# A nanobody against an archosaur pancreatic secretory trypsin inhibitor-like protein

A phenylalanine in a loop is the most distinctive residue of this site on the pancreatic secretory trypsin inhibitor-like protein of Archosauria. The site also includes a strand and one face of a helix. All structures and outcomes here come from computation: they are plausible, but none has been checked by measurement.

Target sequence: MKATVLFLLLSLALCCYQGNAETGGAAGRGTEATCGNYNLRKGCTKIFDPICGTDNLLYGNECLLCFQNLQRNTNVRIKNRGMC

Starting nanobody: QVQLVESGGRLVQTGGSLRLSCAASGDTFSIDVMGWFRQAPGKEREFVAAIELSGGRTYYADSVAGRFTISRDNAKNTVALQMNSLKPEDTAIYYCAAYVFDISTPSEEYWGQGTQVTVSS

Numbering is sequential along each chain, with no antibody scheme. On the target, the phenylalanine is F48, the strand carries L58, and the helix presents L64, F67, Q68, Q71 and R72. Each mutant is made from the incumbent, the best design so far, which at first is a nanobody with no reliable pose on the target.

## CDR3 between the helix and the strand

The mutant V33→T, I103→T, S104→R ranks lower than the start. It makes one CDR1 and one CDR3 side chain more polar and adds a charge to CDR3. Neither design docks convincingly, so contacts cannot explain the difference.

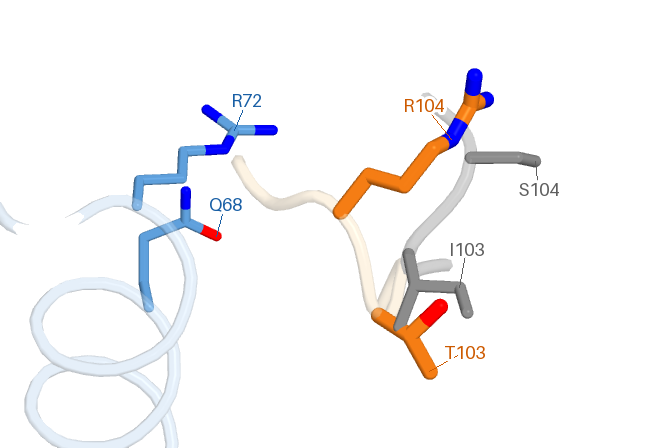
Binder I103→T and S104→R near target Q68 and R72, with the old binder laid onto the new pose, old side chains gray, new ones orange and target residues blue. In every panel, a dashed line is a polar contact in that particular model; only those that persist from model to model count as bonds in the text.

E52→D, T105→V and S107→T together rank higher and give a new incumbent. A definite pose appears: D52 in CDR2 rests against target F48, while in CDR3 the V105 backbone hydrogen-bonds to target Q68 and T107 bonds to the backbone of target L58. Valine and threonine both branch near the main chain and may favor a suitable loop shape, but no substitution can be credited alone.

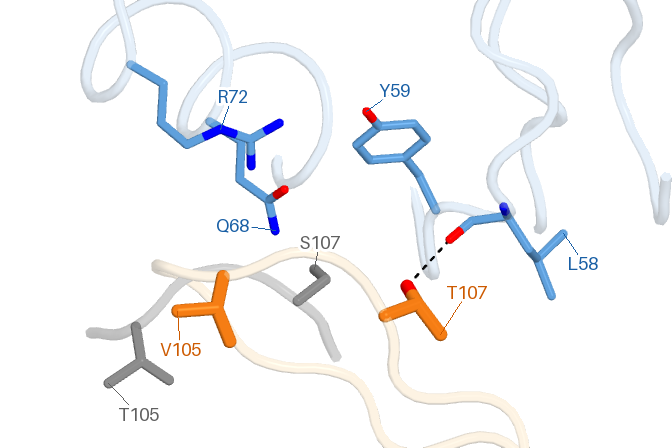
Binder S107→T and T105→V with target L58, Y59, Q68 and R72.

D102→H with T107→H scores far below the incumbent. Binder D102 had a backbone hydrogen bond to target Q68, T107 held the strand, and the mutant cannot be placed reliably. A histidine ring is probably a poor substitute for a small hydroxyl group so close to the target backbone.

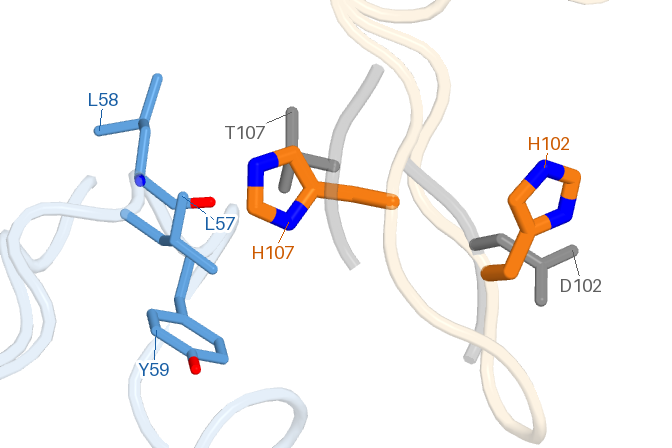
Binder T107→H and D102→H with target L57, L58 and Y59.

The pair S104→R and E109→Q is predicted to be very damaging. Binder S104 only grazed the helix and E109 only brushed target L58, so lost contacts hardly explain why the pose becomes uncertain. Both changes make CDR3 more positive, which may be unwelcome near target R72.

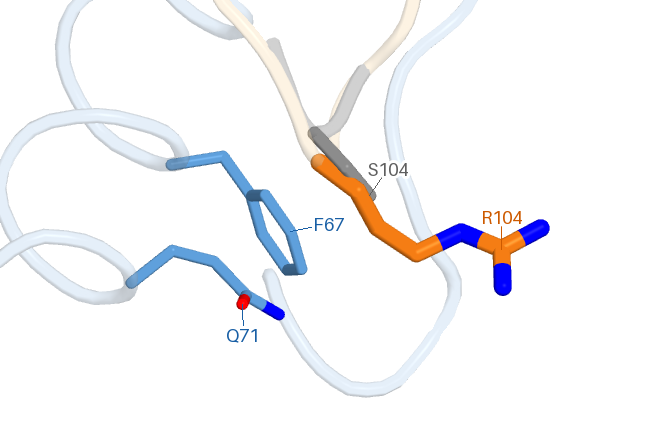
Binder S104→R with target F67 and Q71.

With D52→E, V105→L and T107→N, the design ranks worse. These binder positions contacted target F48, Q68 and L58 respectively, and no dependable pose remains. Each replacement is chemically similar but larger, which suggests limited room at one or more of them.

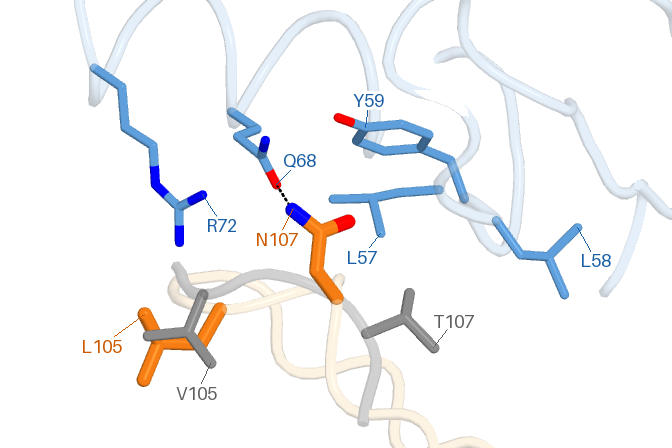
Binder T107→N and V105→L with target L57, L58, Y59, Q68 and R72.

## The F48 loop and the patch around F67

The combination D52→S, R57→S, I103→T ranks lower. In CDR2, S52 still lies against target F48, and position 57 gives up only a faint touch. Binder I103 had packed against target G43, C44, L64 and F67, whereas threonine reaches just F67. Poorer coverage of this largely nonpolar patch is a likely cost.

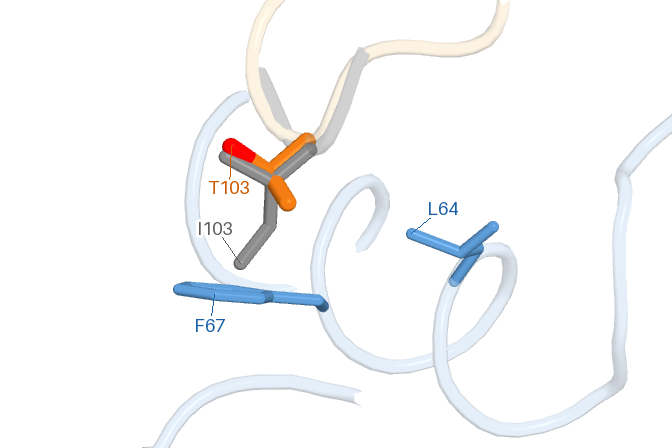
Binder I103→T with target L64 and F67, the old binder laid onto the new pose.

Y59→L plus T107→Y ranks far worse. Binder Y59 had both packed against target F48 and hydrogen-bonded to its backbone, and a leucine side chain cannot make that bond. Tyrosine at 107 puts its hydroxyl much farther out than threonine does. Disturbing both bonds may be why the mutant finds no settled position.

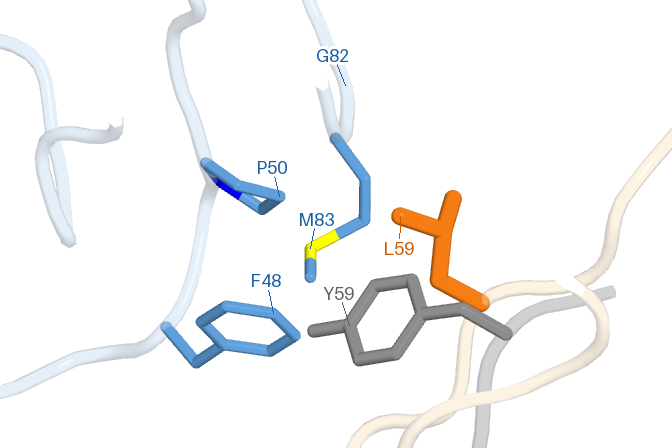
Binder Y59→L with target F48, P50, G82 and M83.

Y99→L, S104→D and T107→V are predicted to diminish binding sharply. Binder Y99 had lain against target L58 and M83, and the mutant has no trustworthy pose. Valine keeps the shape of T107 without the hydroxyl that bonds to the strand, a plausible cause that cannot be separated from the other two changes.

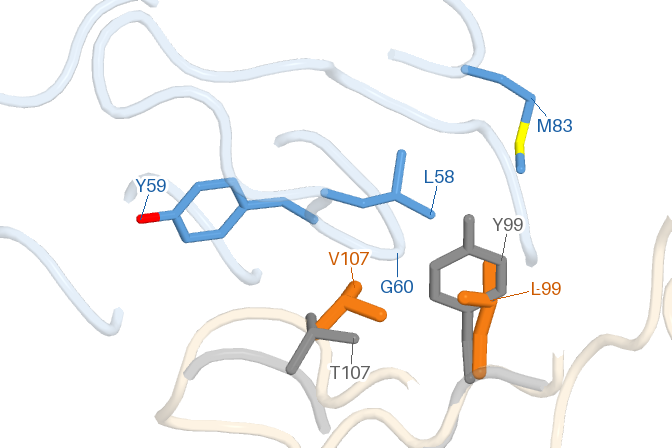
Binder T107→V and Y99→L with target L58, Y59, G60 and M83, the mutant laid onto the earlier design's pose.

The mutant G55→R, I103→L, S104→Y scores above the incumbent and replaces it. R55 in CDR2 reaches target I47, where glycine had no lasting contact. Binder L103 covers the same patch as isoleucine, Y104 lays its ring against target F67 and Q71, and the unchanged F101 gains contact with target L64. Broader packing on both loop and helix probably explains the gain.

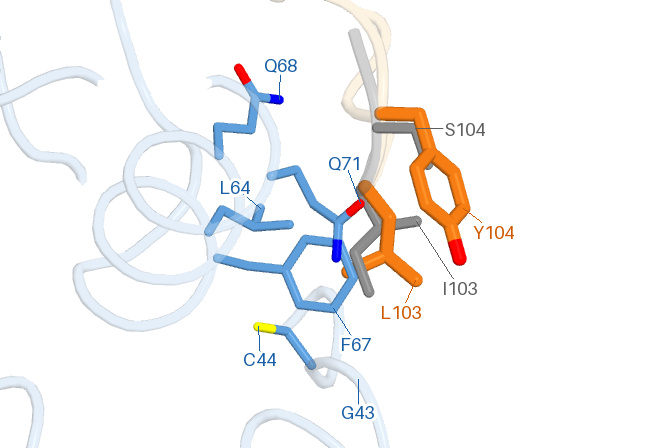
Binder I103→L and S104→Y with target G43, C44, L64, F67, Q68 and Q71.

V33→A, R57→K and E108→R are predicted to be advantageous, and all are carried forward. Binder positions 57 and 108 make no persistent contact before or after, while A33 still touches target F48. Nearby, binder A50 now meets F48, D52 bonds to its backbone, and binder Y59 reaches target P50. The smaller residue at 33 may let the target loop settle closer, though the substitutions are not tested apart.

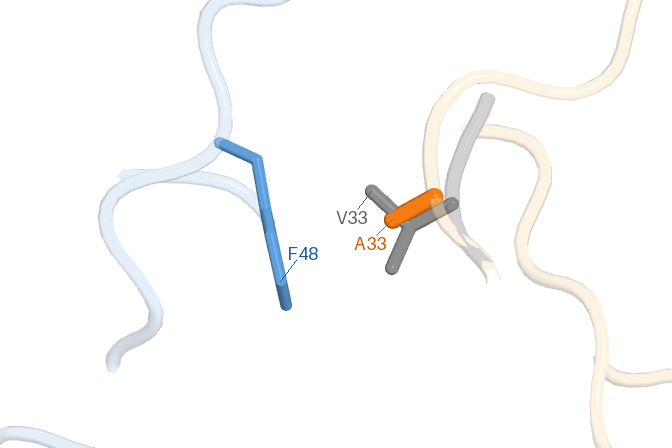
Binder V33→A with target F48.

## The CDR3 tip and the CDR2 wall

I51→W, L103→F and V105→Q together rank far lower. Binder I51 had skimmed target F48, L103 had fitted against target G43, C44 and F67, and V105 had bonded through its backbone to target Q68. All three side chains grow, so crowding could explain why the binder no longer docks clearly.

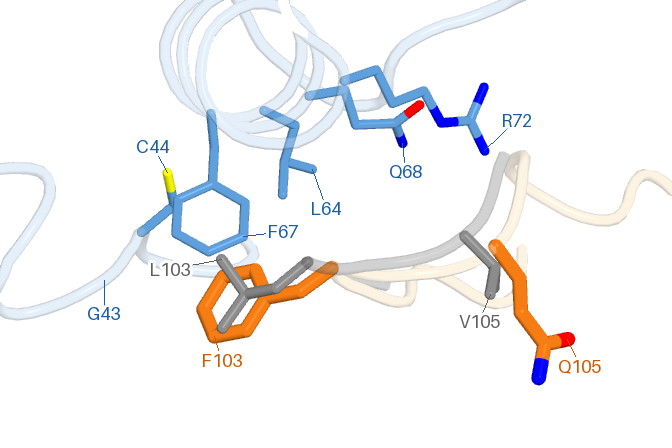
Binder L103→F and V105→Q with target G43, C44, L64, F67, Q68 and R72.

The set L103→I, Y104→W, V105→T scores below the incumbent. Binder I103 trades contact with target G43 for L64. W104 keeps the packing on target F67 and Q71 but loses the backbone hydrogen bond to target R72, while T105 preserves the one to Q68.

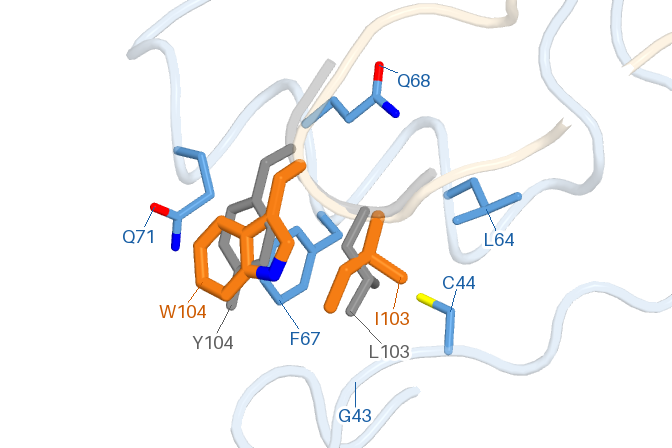
Binder L103→I and Y104→W with target G43, C44, L64, F67, Q68 and Q71.

When L103→I and Y104→W come with P106→R, the mutant ranks far worse. Binder I103 touches target L64 and F67 but neither G43 nor C44, and W104 retains the tyrosine's contacts. Binder P106 had rested against target R72; arginine instead meets target L57 and brings a positive charge near R72. Repulsion and the loss of proline's rigidity may both contribute, despite a new contact between binder F101 and target L58.

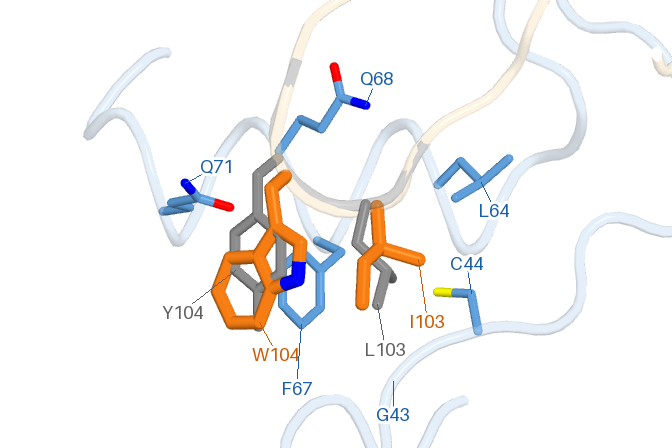
Binder L103→I and Y104→W beside target G43, C44, L64, F67, Q68 and Q71.

Y104→W and V105→T on their own are predicted to be tolerated, ranking about level with the incumbent, which stays. Binder W104 still packs against the helix, though its bond to target R72 is gone, and T105 still bonds to target Q68. The earlier mutant that added only L103→I to this pair ranked lower, so leucine is preferred in this setting, perhaps because its branching fits the patch better.

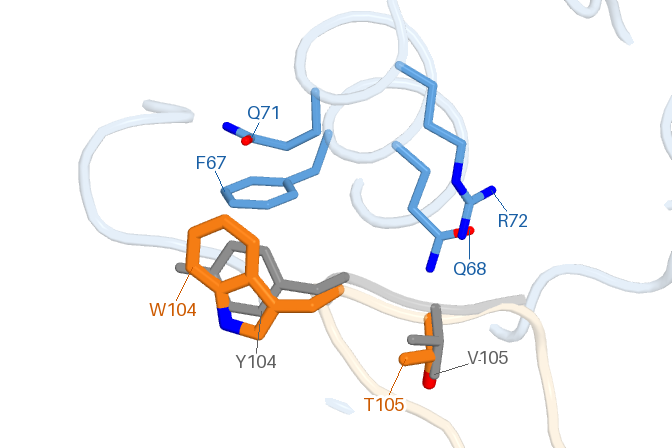
Binder Y104→W and V105→T with target F67, Q68, Q71 and R72.

A50→G, Y59→F and L103→I are predicted to be highly damaging. Glycine loses the alanine's contacts with target F48 and M83. Binder F59 still touches F48, but lacks the hydroxyl that bonded to its backbone and no longer reaches target P50. Binder I103 packs only against target F67, though it adds a backbone bond to Q68. A looser fit around F48 probably compounds the cost of isoleucine.

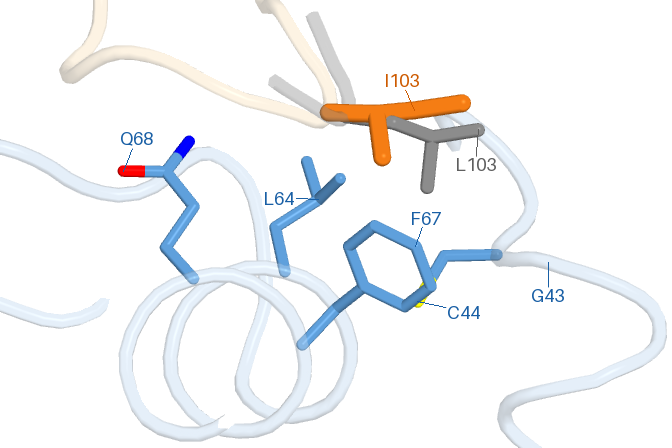
Binder L103→I with target G43, C44, L64, F67 and Q68.

## The strand at L58

Y99→M with E109→F is predicted to boost binding, and this mutant becomes the incumbent. Binder F109 packs against target L58, which glutamate scarcely reached, and T107 now packs there too. M99 makes lighter contact than tyrosine did, and framework F37 loses target M83. Better hydrophobic cover for L58 seems to outweigh those losses, although neither substitution is tried alone.

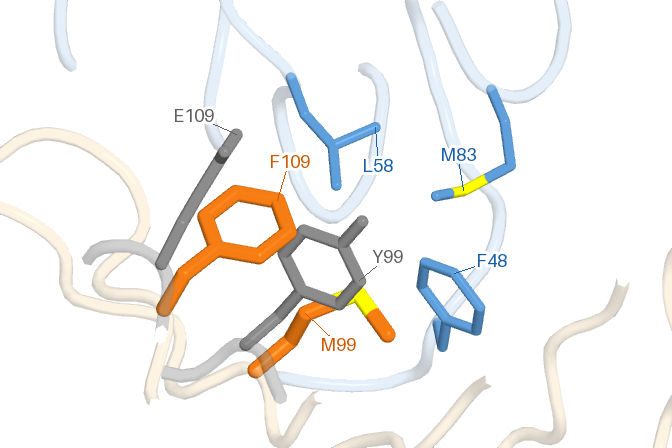
Binder Y99→M and E109→F with target F48, L58 and M83.

The mutant R55→I, P106→Y, T107→I scores far below the incumbent. Binder R55 had lain along target I47 and bonded to the F48 backbone, P106 had met target R72, and T107 had bonded to the strand. Isoleucine side chains can make neither hydrogen bond, and tyrosine is much bulkier than proline. Any of these could account for the loss of a reliable pose.

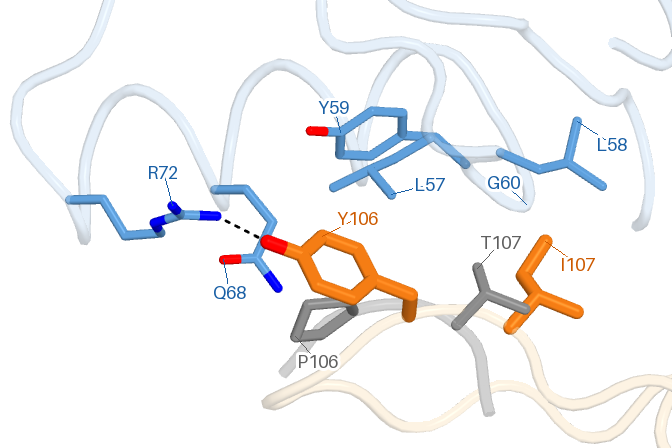
Binder T107→I and P106→Y with target L57, L58, Y59, G60, Q68 and R72.

## The whole interface

The best design overall is the one that gains Y99→M and E109→F. It also carries V33→A, E52→D, G55→R, R57→K, I103→L, S104→Y, T105→V, S107→T and E108→R. It ranks far above the start, and its interface is predicted with confidence.

Final nanobody: QVQLVESGGRLVQTGGSLRLSCAASGDTFSIDAMGWFRQAPGKEREFVAAIDLSRGKTYYADSVAGRFTISRDNAKNTVALQMNSLKPEDTAIYYCAAMVFDLYVPTRFYWGQGTQVTVSS

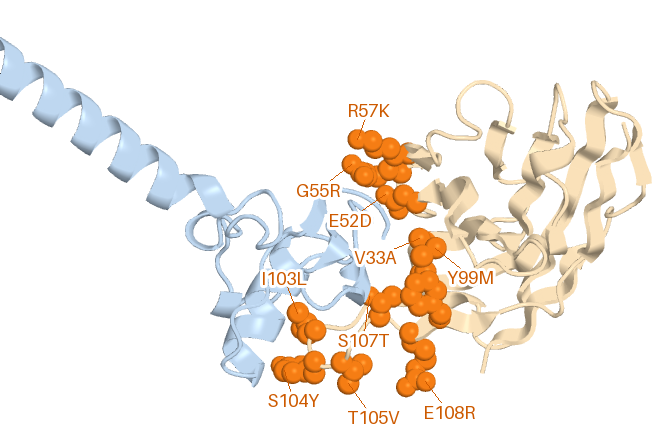
The whole final complex, with the target pale blue, the binder pale orange and side chains that differ from the start as orange spheres.

Around target F48, the predictions favor small binder residues at 33, 50 and 52, with R55 and Y59 hydrogen-bonding to the loop's backbone. Binder F101 spans target K46, F48, G60 and L64, binder D32 forms a salt bridge with K46, and framework F47 meets target M83, although these three positions are never varied.

Along the helix, they favor leucine at binder 103, an aromatic ring at 104 and proline at 106, with the CDR3 backbone bonding to target Q68 and R72. Position 105 accepts valine or threonine. At target L58, they favor threonine at binder 107 and a hydrophobic partner such as F109.

The changes to avoid are replacing binder T107, removing the hydroxyl of binder Y59, making 103 polar or aromatic, and placing arginine at 104 or 106 near target R72. Each of these cautions is inferred from mutants that carry several substitutions.